# Fitting a minibinder to a DUF3768 protein

This site asks a binder to cover greasy side chains while satisfying the charges right beside them. The target is a DUF3768 domain-containing protein from a Hyphomicrobiales bacterium. One of its helices presents nonpolar I37, V38, I40 and A41 alongside acidic D39, E42 and E45, with L25 and L27 on a nearby strand and R21 on a loop.

Every structure and outcome here comes from computation, not from an assay.

Target sequence: MEQLNYKIAQLNDECRQSGGRIGRLMLTEGFKVTFPIVDIAEINELVATYNDFNEENDPHSEHDMGFFDYQNYKIIWRIDYYDIDLNYRSEDPSNSQITTRVLTIMLASNY

Starting binder, 89 residues: QSFFDELEEVAEEFAERHNVRVKVVDDPEYDEDLGMNVYYVYVYDPDDEDFDEDNYLGELTYYAEDEDDDDFIFLIFLLVRLIRKLKNN

Backbone model:
Amino acid sequence: MEQLNYKIAQLNDECRQSGGRIGRLMLTEGFKVTFPIVDIAEINELVATYNDFNEENDPHSEHDMGFFDYQNYKIIWRIDYYDIDLNYRSEDPSNSQITTRVLTIMLASNY
Amino acid sequence: QSFFDELEEVAEEFAERHNVRVKVVDDPEYDEDLGMNVYYVYVYDPDDEDFDEDNYLGELTYYAEDEDDDDFIFLIFLLVRLIRKLKNN
């Protein structure tokens, strides 16, 4: 596992490891209709424990997206940075006081 | 009907998936200081015939406002906490 001391990556890891409780969890419609709620919870836990970051999939070491297989599906997760009101992109993603992190989980086929 | 009914249904799905038994306490308490309902969910061994508050696999105390917002997301977070309790116990 490679870890860089970036503030943004640290905040992203906290959001992800909380399953989006720190910030906000969003599920795409295609993802929600594909799985029973107990599978969605399992997938959310798999996102929380995800650590497969490398130079190919995370070239800026921000820890802001990833993917993995669940059953016969490829799951994608990503973190986007919005202001507190979720109206516009955040002006400073390293400042948690003005940023809401949105963790989105989706199927690769819906990307 | 109510958030409690949804919680029971989801807890039963969890119990079936993970081969455990679940007890959702029927009478949630309202905490006036927090302005929230307090729910108790216990997870215990499928071989136990009776629930025992002193001997269970996992416990979750969940606080929810009286307002019915984002129940689906809250149920996901409850389930994740139960999954983690099973893994750690």
């Amino acid at each position: 596992m490679e870890q860089l001391n970036y503030k943004i990556a640290q905040l992203n890891d906290e959001c992800r490891q909380s399953g989006g409780r720190i910030g906000r969890l969003m599920l795409t419609e295609g993802f929600k209709v594909t799985f029973p709620i107990v599978d969605i919870a399992e997938i959310n836990e798999l996102v929380a424990t995800y650590n497969d970051f490398n130079e190919e999939n995370d070239p800026h070491s921000e820890h802001d997206m990833g993917f993995f297989d669940y059953q016969n599906y490829k799951i994608i997760w990503r973190i986007d940075y919005y202001d507190i009101d979720l109206n516009y992109r955040s002006e400073d993603p390293s400042n948690s006081q003005i940023t809401t992190r949105v963790l989105t989980i989706m199927l690769a086929s819906n990307y | 009907q109510s958030f409690f009914d949804e919680l029971e249904e989801v807890a039963e799905e969890f119990a079936e998936r993970h081969n455990v038994r679940v007890k959702v306490v029927d009478d949630p308490e309202y905490d006036e200081d927090l302005g929230m309902n307090v729910y108790y969910v216990y997870v215990y061994d499928p071989d136990d015939e009776d629930f025992d508050e002193d001997n269970y696999l996992g416990e979750l105390t969940y606080y929810a406002e009286d307002e019915d917002d984002d129940d689906f997301i809250f149920l996901i977070f409850l389930l994740v906490r139960l999954i983690r309790k099973l893994k750690n116990n």

The binder meets the site with helices 1 and 2. Each candidate is built from, and compared with, the best design so far, called the reference. Replacements are always in the binder, and the residues they touch belong to the target.

## The nonpolar patch and its edges

Candidate 1 is V10A/D66A/F72M. V10 in helix 1 rests on target I37, F72 in helix 2 covers L27, K32, I37 and I40, and loop residue D66 has no stable partner. Computationally, this binder binds far less favorably than the reference. No reliable pose emerges, perhaps because two side chains covering I37 become smaller or more flexible at once.

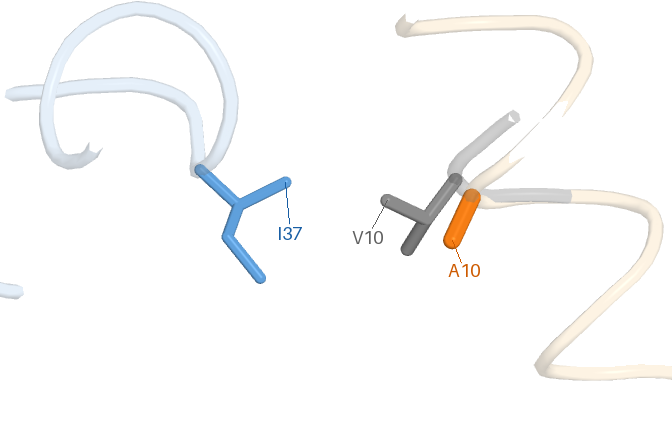
V10A near target I37, laid onto the reference pose, with the old side chain gray, the new one orange and the target blue. These views use one predicted model apiece and draw its polar contacts as dashes; the description keeps to bonds found in a majority of the models.

Candidate 2 alters the binder by F14R/I83S. F14 lies against target V38, and I83 against A41 and E42. The predicted grip loosens greatly. The complex cannot be placed with confidence; trading two hydrophobic side chains for polar ones plausibly leaves the target helix poorly covered.

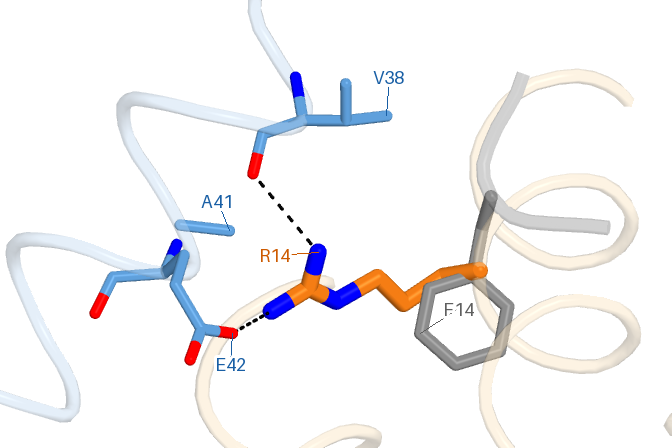
F14R with target V38, A41 and E42.

Candidate 3 carries Y44G/R81K. Y44, in strand 3, makes no lasting contact, and R81 in helix 2 only grazes target R21. The predicted effect is stronger binding, and this becomes the reference. Neither new residue holds the target, but binder I76 now reaches N44 and the backbone of binder F77 hydrogen-bonds to R21. The benefit seems indirect, and the contacts do not reveal which replacement provides it.

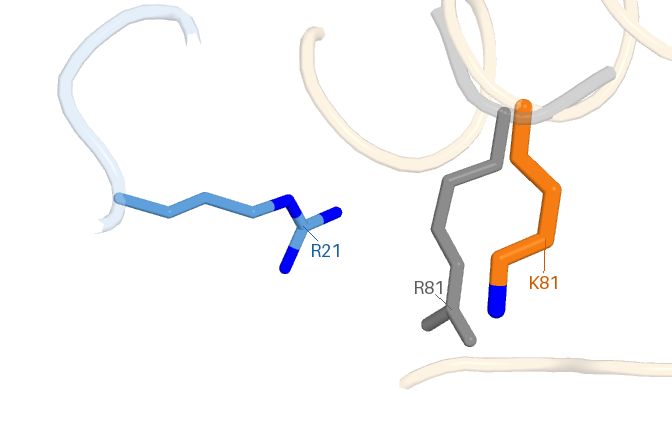
R81K beside target R21.

Candidate 4 combines F14L/D70S/I73L/F74H. In the reference, F14 just brushes target V38, I73 sits on L25, and D70 and F74 have no steady partners. The predicted consequence is greatly strengthened binding, and all four are carried forward.

The pose shifts. L14 settles against V38, L73 moves to I37, and S70, H74 and the unchanged binder Y62 hydrogen-bond to R21. Binder F72 gives up L27 and I40, while V10 moves from I37 to V38. Surrounding the arginine with hydrogen-bond acceptors may favor this new seating, though no single replacement can take the credit.

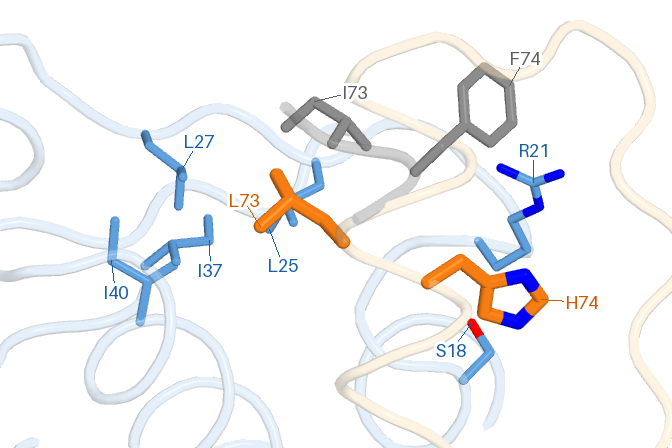
I73L and F74H among target R21, L25, L27, I37 and I40.

## The target helix, from I37 to L46

Candidate 5 is E13Y/R84I. E13 leans on target V38, while R84 in helix 2 forms salt bridges with E42 and E45, hydrogen-bonds to the E42 backbone and touches L46. The binder is computed to bind much less favorably than the reference. It finds no dependable pose. Isoleucine can replace none of the arginine's polar bonds, a likely cost, although the tyrosine may contribute.

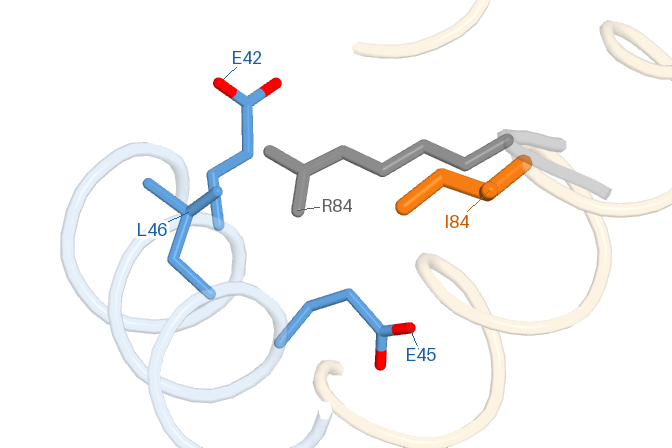
R84I facing target E42, E45 and L46.

Candidate 6 introduces V10K/L34S. V10 contacts target V38, and loop residue L34 has no regular contact. The modelled grip loosens. K10 reaches both I37 and V38, and binder L14 gains E42, yet binder Y62, S70 and H74 lose their hydrogen bonds to R21. Local gains apparently fail to pay for losses elsewhere.

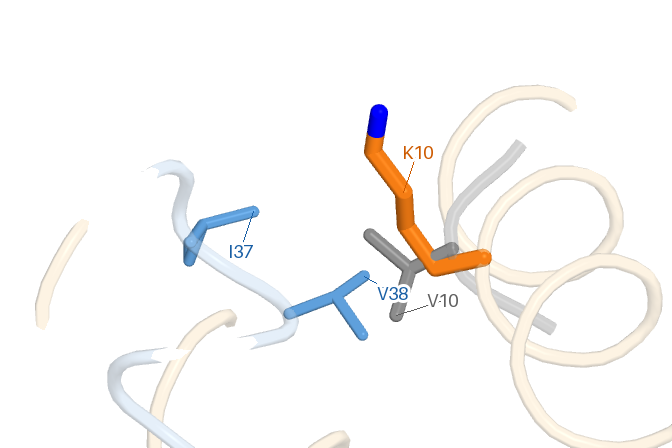
V10K next to target I37 and V38.

Candidate 7 brings E65A/F72S/K81D/R84M. F72 touches target I37, K81 now pairs with E45, R84 bridges E42 and E45, and loop residue E65 has no steady partner. The expected effect is much weaker binding. S72 loses I37, M84 touches the glutamates without balancing their charge, and D81 puts a negative charge beside E45. Attraction turning into repulsion probably explains part of the drop.

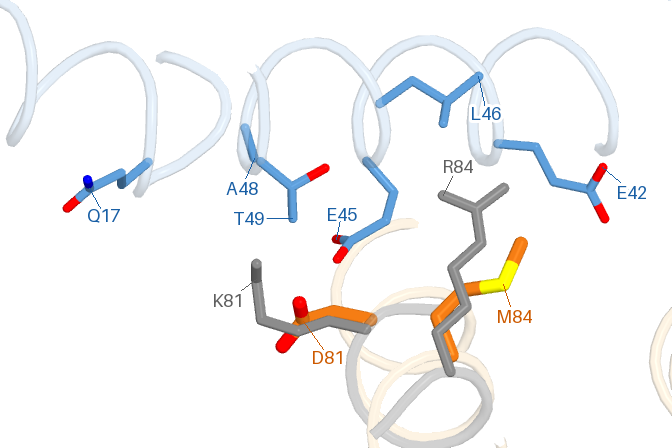
R84M and K81D near target E42, E45 and L46.

Candidate 8 is V10K/N55D/H74G. V10 rests on target V38, H74 lies against R21 and hydrogen-bonds to it, and loop residue N55 makes no lasting contact. The computed consequence is weakened binding. The pose shifts, K10 again spans I37 and V38, and G74 touches nothing steadily. Helix 2 gains nonpolar contacts, but the hydrogen bonds to R21 vanish, as does binder R17's salt bridge to E42. Both V10K candidates lose ground, though neither tests lysine alone.

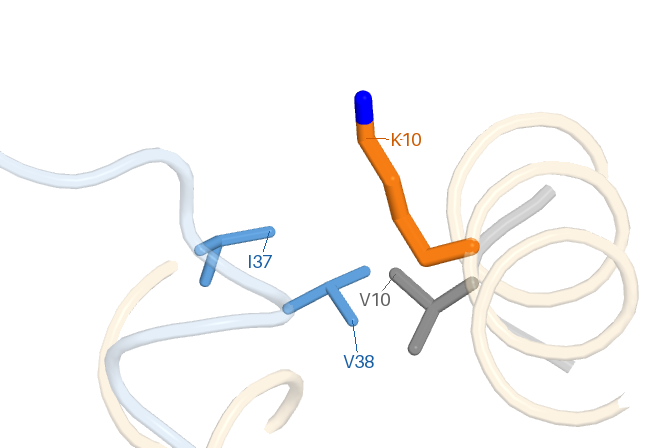
V10K against target I37 and V38.

Candidate 9 carries Y62E/D71W/I76R/K81Y. Y62 in strand 4 hydrogen-bonds to target R21, D71 forms a salt bridge with it, I76 covers I37 and A41, and K81 pairs with E45. Computationally, it compares very unfavorably with the reference. No convincing pose remains. Removing salt-bridge partners while pushing a charge into the nonpolar patch offers several possible causes.

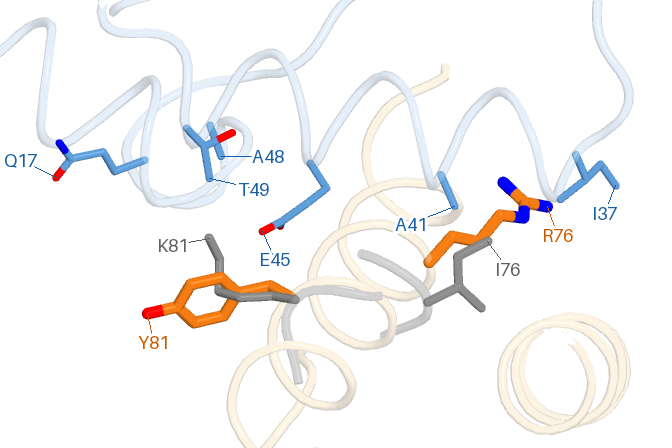
I76R and K81Y with target I37, A41 and E45.

Candidate 10 alters the binder by R17Y/L73R/I76V/F77G. R17 in helix 1 touches target V38 and bridges D39 and E42; L73 and I76 share I37, with I76 also on A41; F77 spreads across S18, G19, N44, E45 and A48. The expected grip is far looser. The pose is uncertain, plausibly because helix 2 loses much of its hydrophobic face, and glycine also tends to destabilize helices.

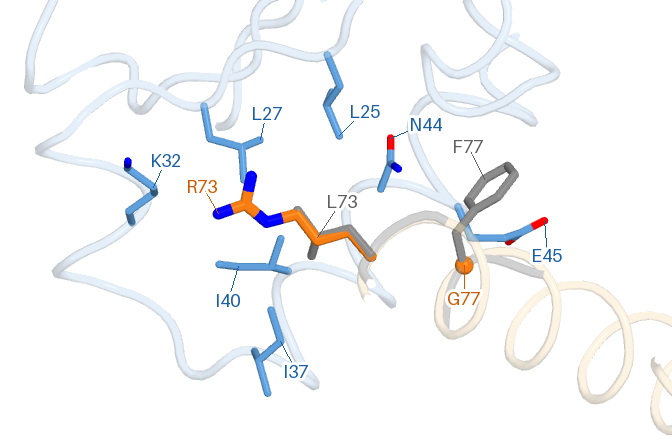
F77G and L73R, laid onto the reference pose, near target I37, I40, N44 and E45.

Candidate 11 is L14M/R17I. Both original residues touch target V38, and R17 also pairs with D39 and E42. Binding is predicted to become much weaker. Again there is no trustworthy pose. Methionine is a fairly mild substitute for leucine, so suspicion falls more on the lost positive charge.

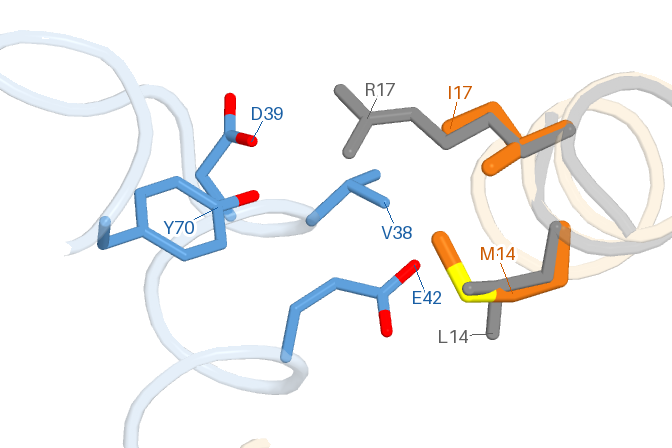
R17I and L14M, laid onto the reference pose, by target V38, D39 and E42.

Candidate 12 carries H18E/V80F. H18 hydrogen-bonds to target E42, and V80 sits against A41, E42 and E45. The predicted consequence is greatly weakened binding. E18 loses contact, as one might expect of an acid near an acid. F80 keeps the valine's neighbors, but binder I76 leaves I37 and K81 loses its salt bridge to E45, suggesting that the ring wedges the helices apart.

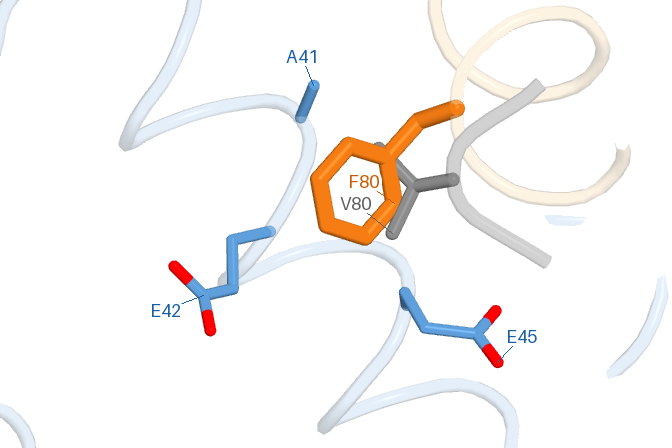
V80F against target A41, E42 and E45.

## Helix 2 and the R21 loop

Candidate 13 is L73I/H74F/I76L. L73 touches target I37, H74 hydrogen-bonds to R21, and I76 covers I37 and A41. It is modelled to bind far less favorably than the reference. L76 keeps both contacts, but I73 only skims its neighbors, and F74 lies against R21 without a hydrogen bond. Binder Y62 and S70 lose theirs too. Restoring the starting residues at 73 and 74 seems to undo the seating gained in candidate 4.

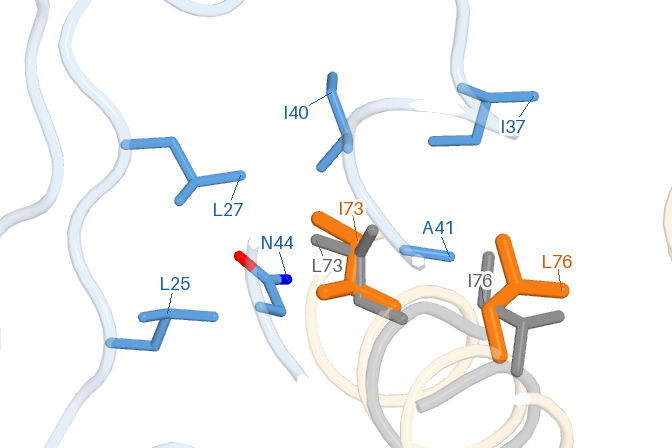
L73I and I76L among target L25, L27, I37 and A41.

Candidate 14 introduces H74Y/F77L. H74 bonds to target R21, and F77 stretches from S18 and G19 to N44, E45 and A48. The predicted grip loosens sharply. Y74 touches R21, but the hydrogen bonds around that arginine disappear, and L77 retains only N44 and E45. Leucine appears too small to span the loop and helix together.

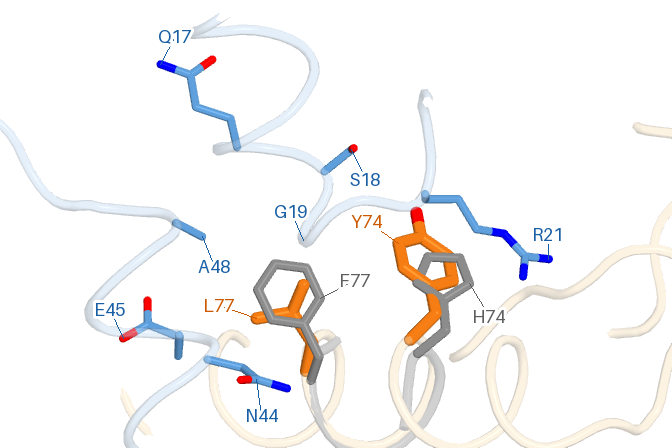
F77L and H74Y with target S18, G19, R21, N44, E45 and A48.

Candidate 15 combines S70Y/L73M/H74E/K81N. S70 and H74 hydrogen-bond to target R21, L73 meets I37, and K81 pairs with E45. The modelled effect is far weaker binding. E74 gains a salt bridge to R21, M73 adds L27 and N81 hydrogen-bonds to E45, but binder Y62, Y70 and D71 hold no bond to R21. A new ion pair evidently need not compensate for the arrangement it displaces.

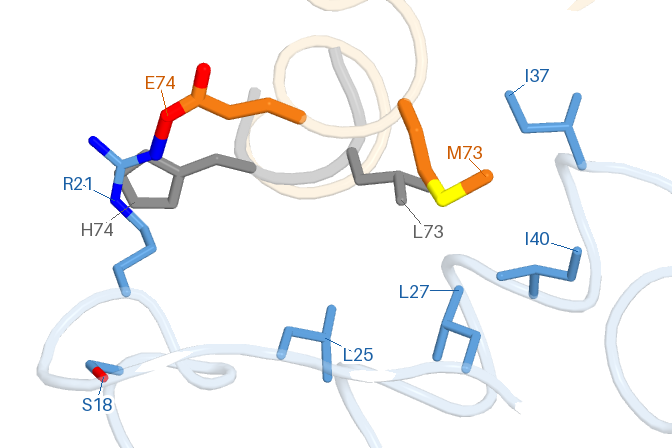
L73M and H74E near target R21, L27 and I37.

Candidate 16 is E16K/F51L/D71S. Only D71 has a steady partner, its salt bridge with target R21. The computed consequence is much weaker binding. S71 scarcely reaches R21, and binder Y62, S70 and H74 all lose their hydrogen bonds to it. The aspartate may hold the arginine in place for its neighbors, although the other replacements could act through the binder's fold.

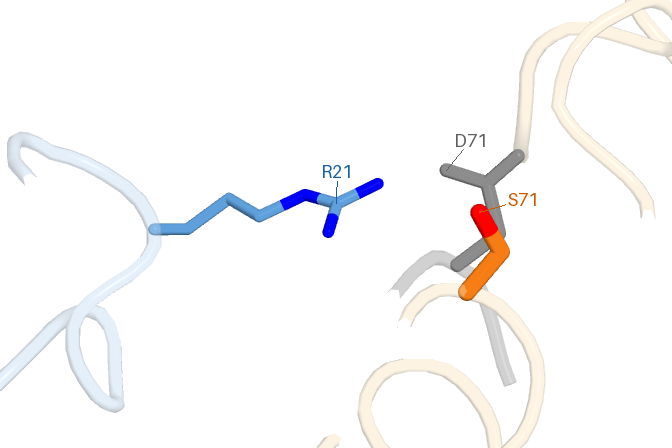
D71S beside target R21.

## Both helices across the site

Candidate 17 carries V10P/Y62R/R84I. V10 touches target V38, Y62 bonds to R21, and R84 engages E42, E45 and L46. Computationally, it binds much less favorably than the reference. P10 only grazes V38, R62 and I84 have no stable partners, and binder S70 and H74 release R21. Proline can distort a helix, arginine would repel R21, and isoleucine cannot pair with glutamate, so all three are suspect.

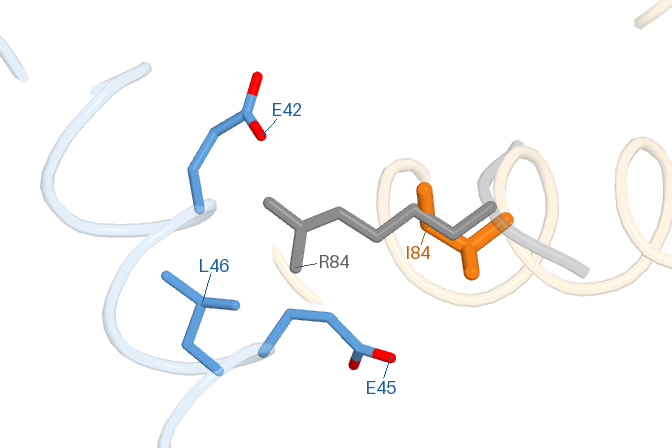
R84I with target E42, E45 and L46.

Candidate 18 alters the binder by F72L/I76L/N88A. F72 rests on target I37, I76 on I37 and A41, and N88 has no regular contact. The predicted grip tightens, making this the reference. Both leucines touch I37, while binder V10 regains I37 and binder L14 and H18 settle against E42. H74 loses its hydrogen bond to R21. The leucines may let helix 1 sit closer, but I76L also appeared in candidate 13, so it guarantees no gain.

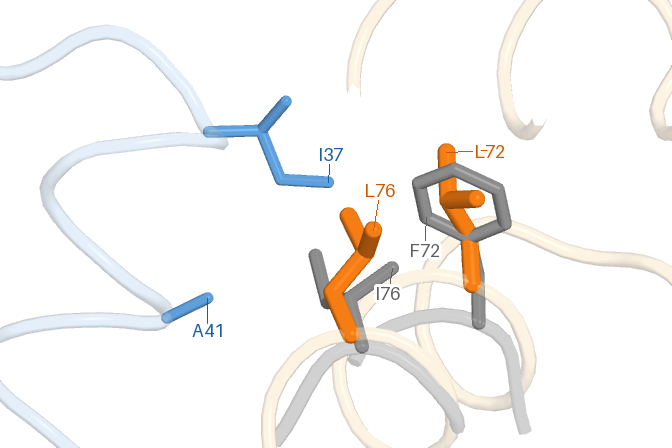
I76L and F72L by target I37 and A41.

Candidate 19 is E6D/L14F/R17S/F77V. E6 brushes target I37, L14 touches V38 and E42, R17 bridges D39 and E42, and F77 spans the loop and helix. Binding is expected to become far weaker. D6 loses contact, F14 and S17 merely skim V38, and V77 reaches only A41 and N44. Binder Y62 and D71 also release R21, so the loss probably reflects poorer fit across the site.

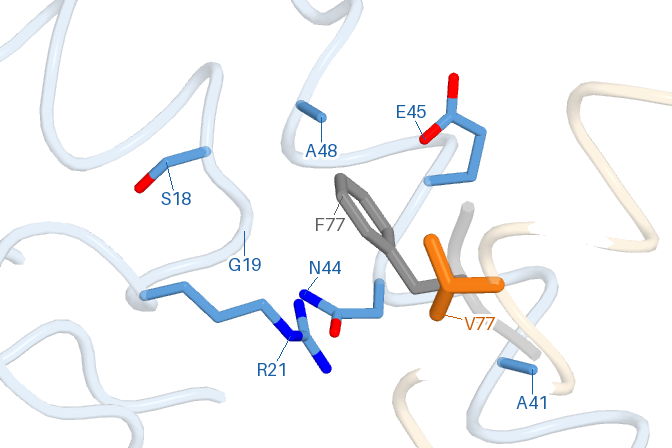
F77V amid target S18, G19, R21, A41, N44 and A48.

## What the site asks of a binder

Candidate 18 is the best design overall, with a confidently modelled interface and far stronger predicted binding than the start. It carries F14L/Y44G/D70S/F72L/I73L/F74H/I76L/R81K/N88A.

Final binder: QSFFDELEEVAEELAERHNVRVKVVDDPEYDEDLGMNVYYVYVGDPDDEDFDEDNYLGELTYYAEDEDDSDLLHLLFLLVKLIRKLKAN

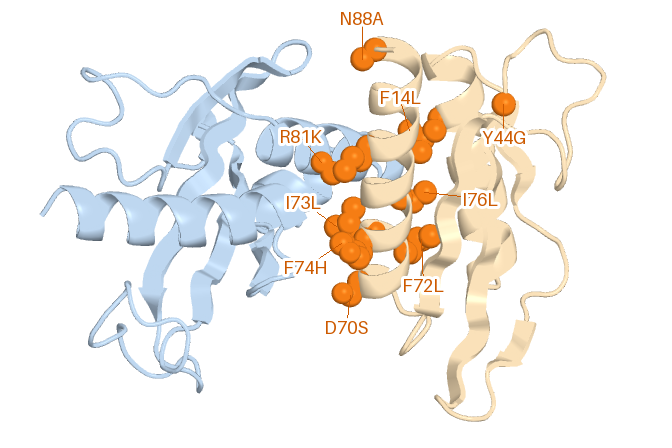
The final complex, target pale blue and binder pale orange, with side chains that differ from the start as orange spheres.

Every candidate changes several residues, so preferences at single positions remain inferences. Over target I37, V38, I40 and A41, the predictions favor medium-sized aliphatic side chains: binder V10, L14, L72, L73, L76 and a compact V80. They favor a large aromatic at binder position 77, reaching from target S18 and G19 to N44, E45 and A48.

Around that core, they favor complementary charge. Binder R17, K81 and R84 answer target D39, E42 and E45, with binder H18 donating a hydrogen bond to E42. Target R21 is best served by binder D71's carboxylate and Y62's hydroxyl, with H74 alongside and a small serine at 70.

The predictions disfavor designs that put charges on the nonpolar patch, bring acids toward the target's glutamates, remove the binder's salt-bridge partners, shrink F77 or enlarge V80. Above all, they favor keeping the R21 loop and the acidic helix engaged together, even when a replacement offers an attractive new contact of its own.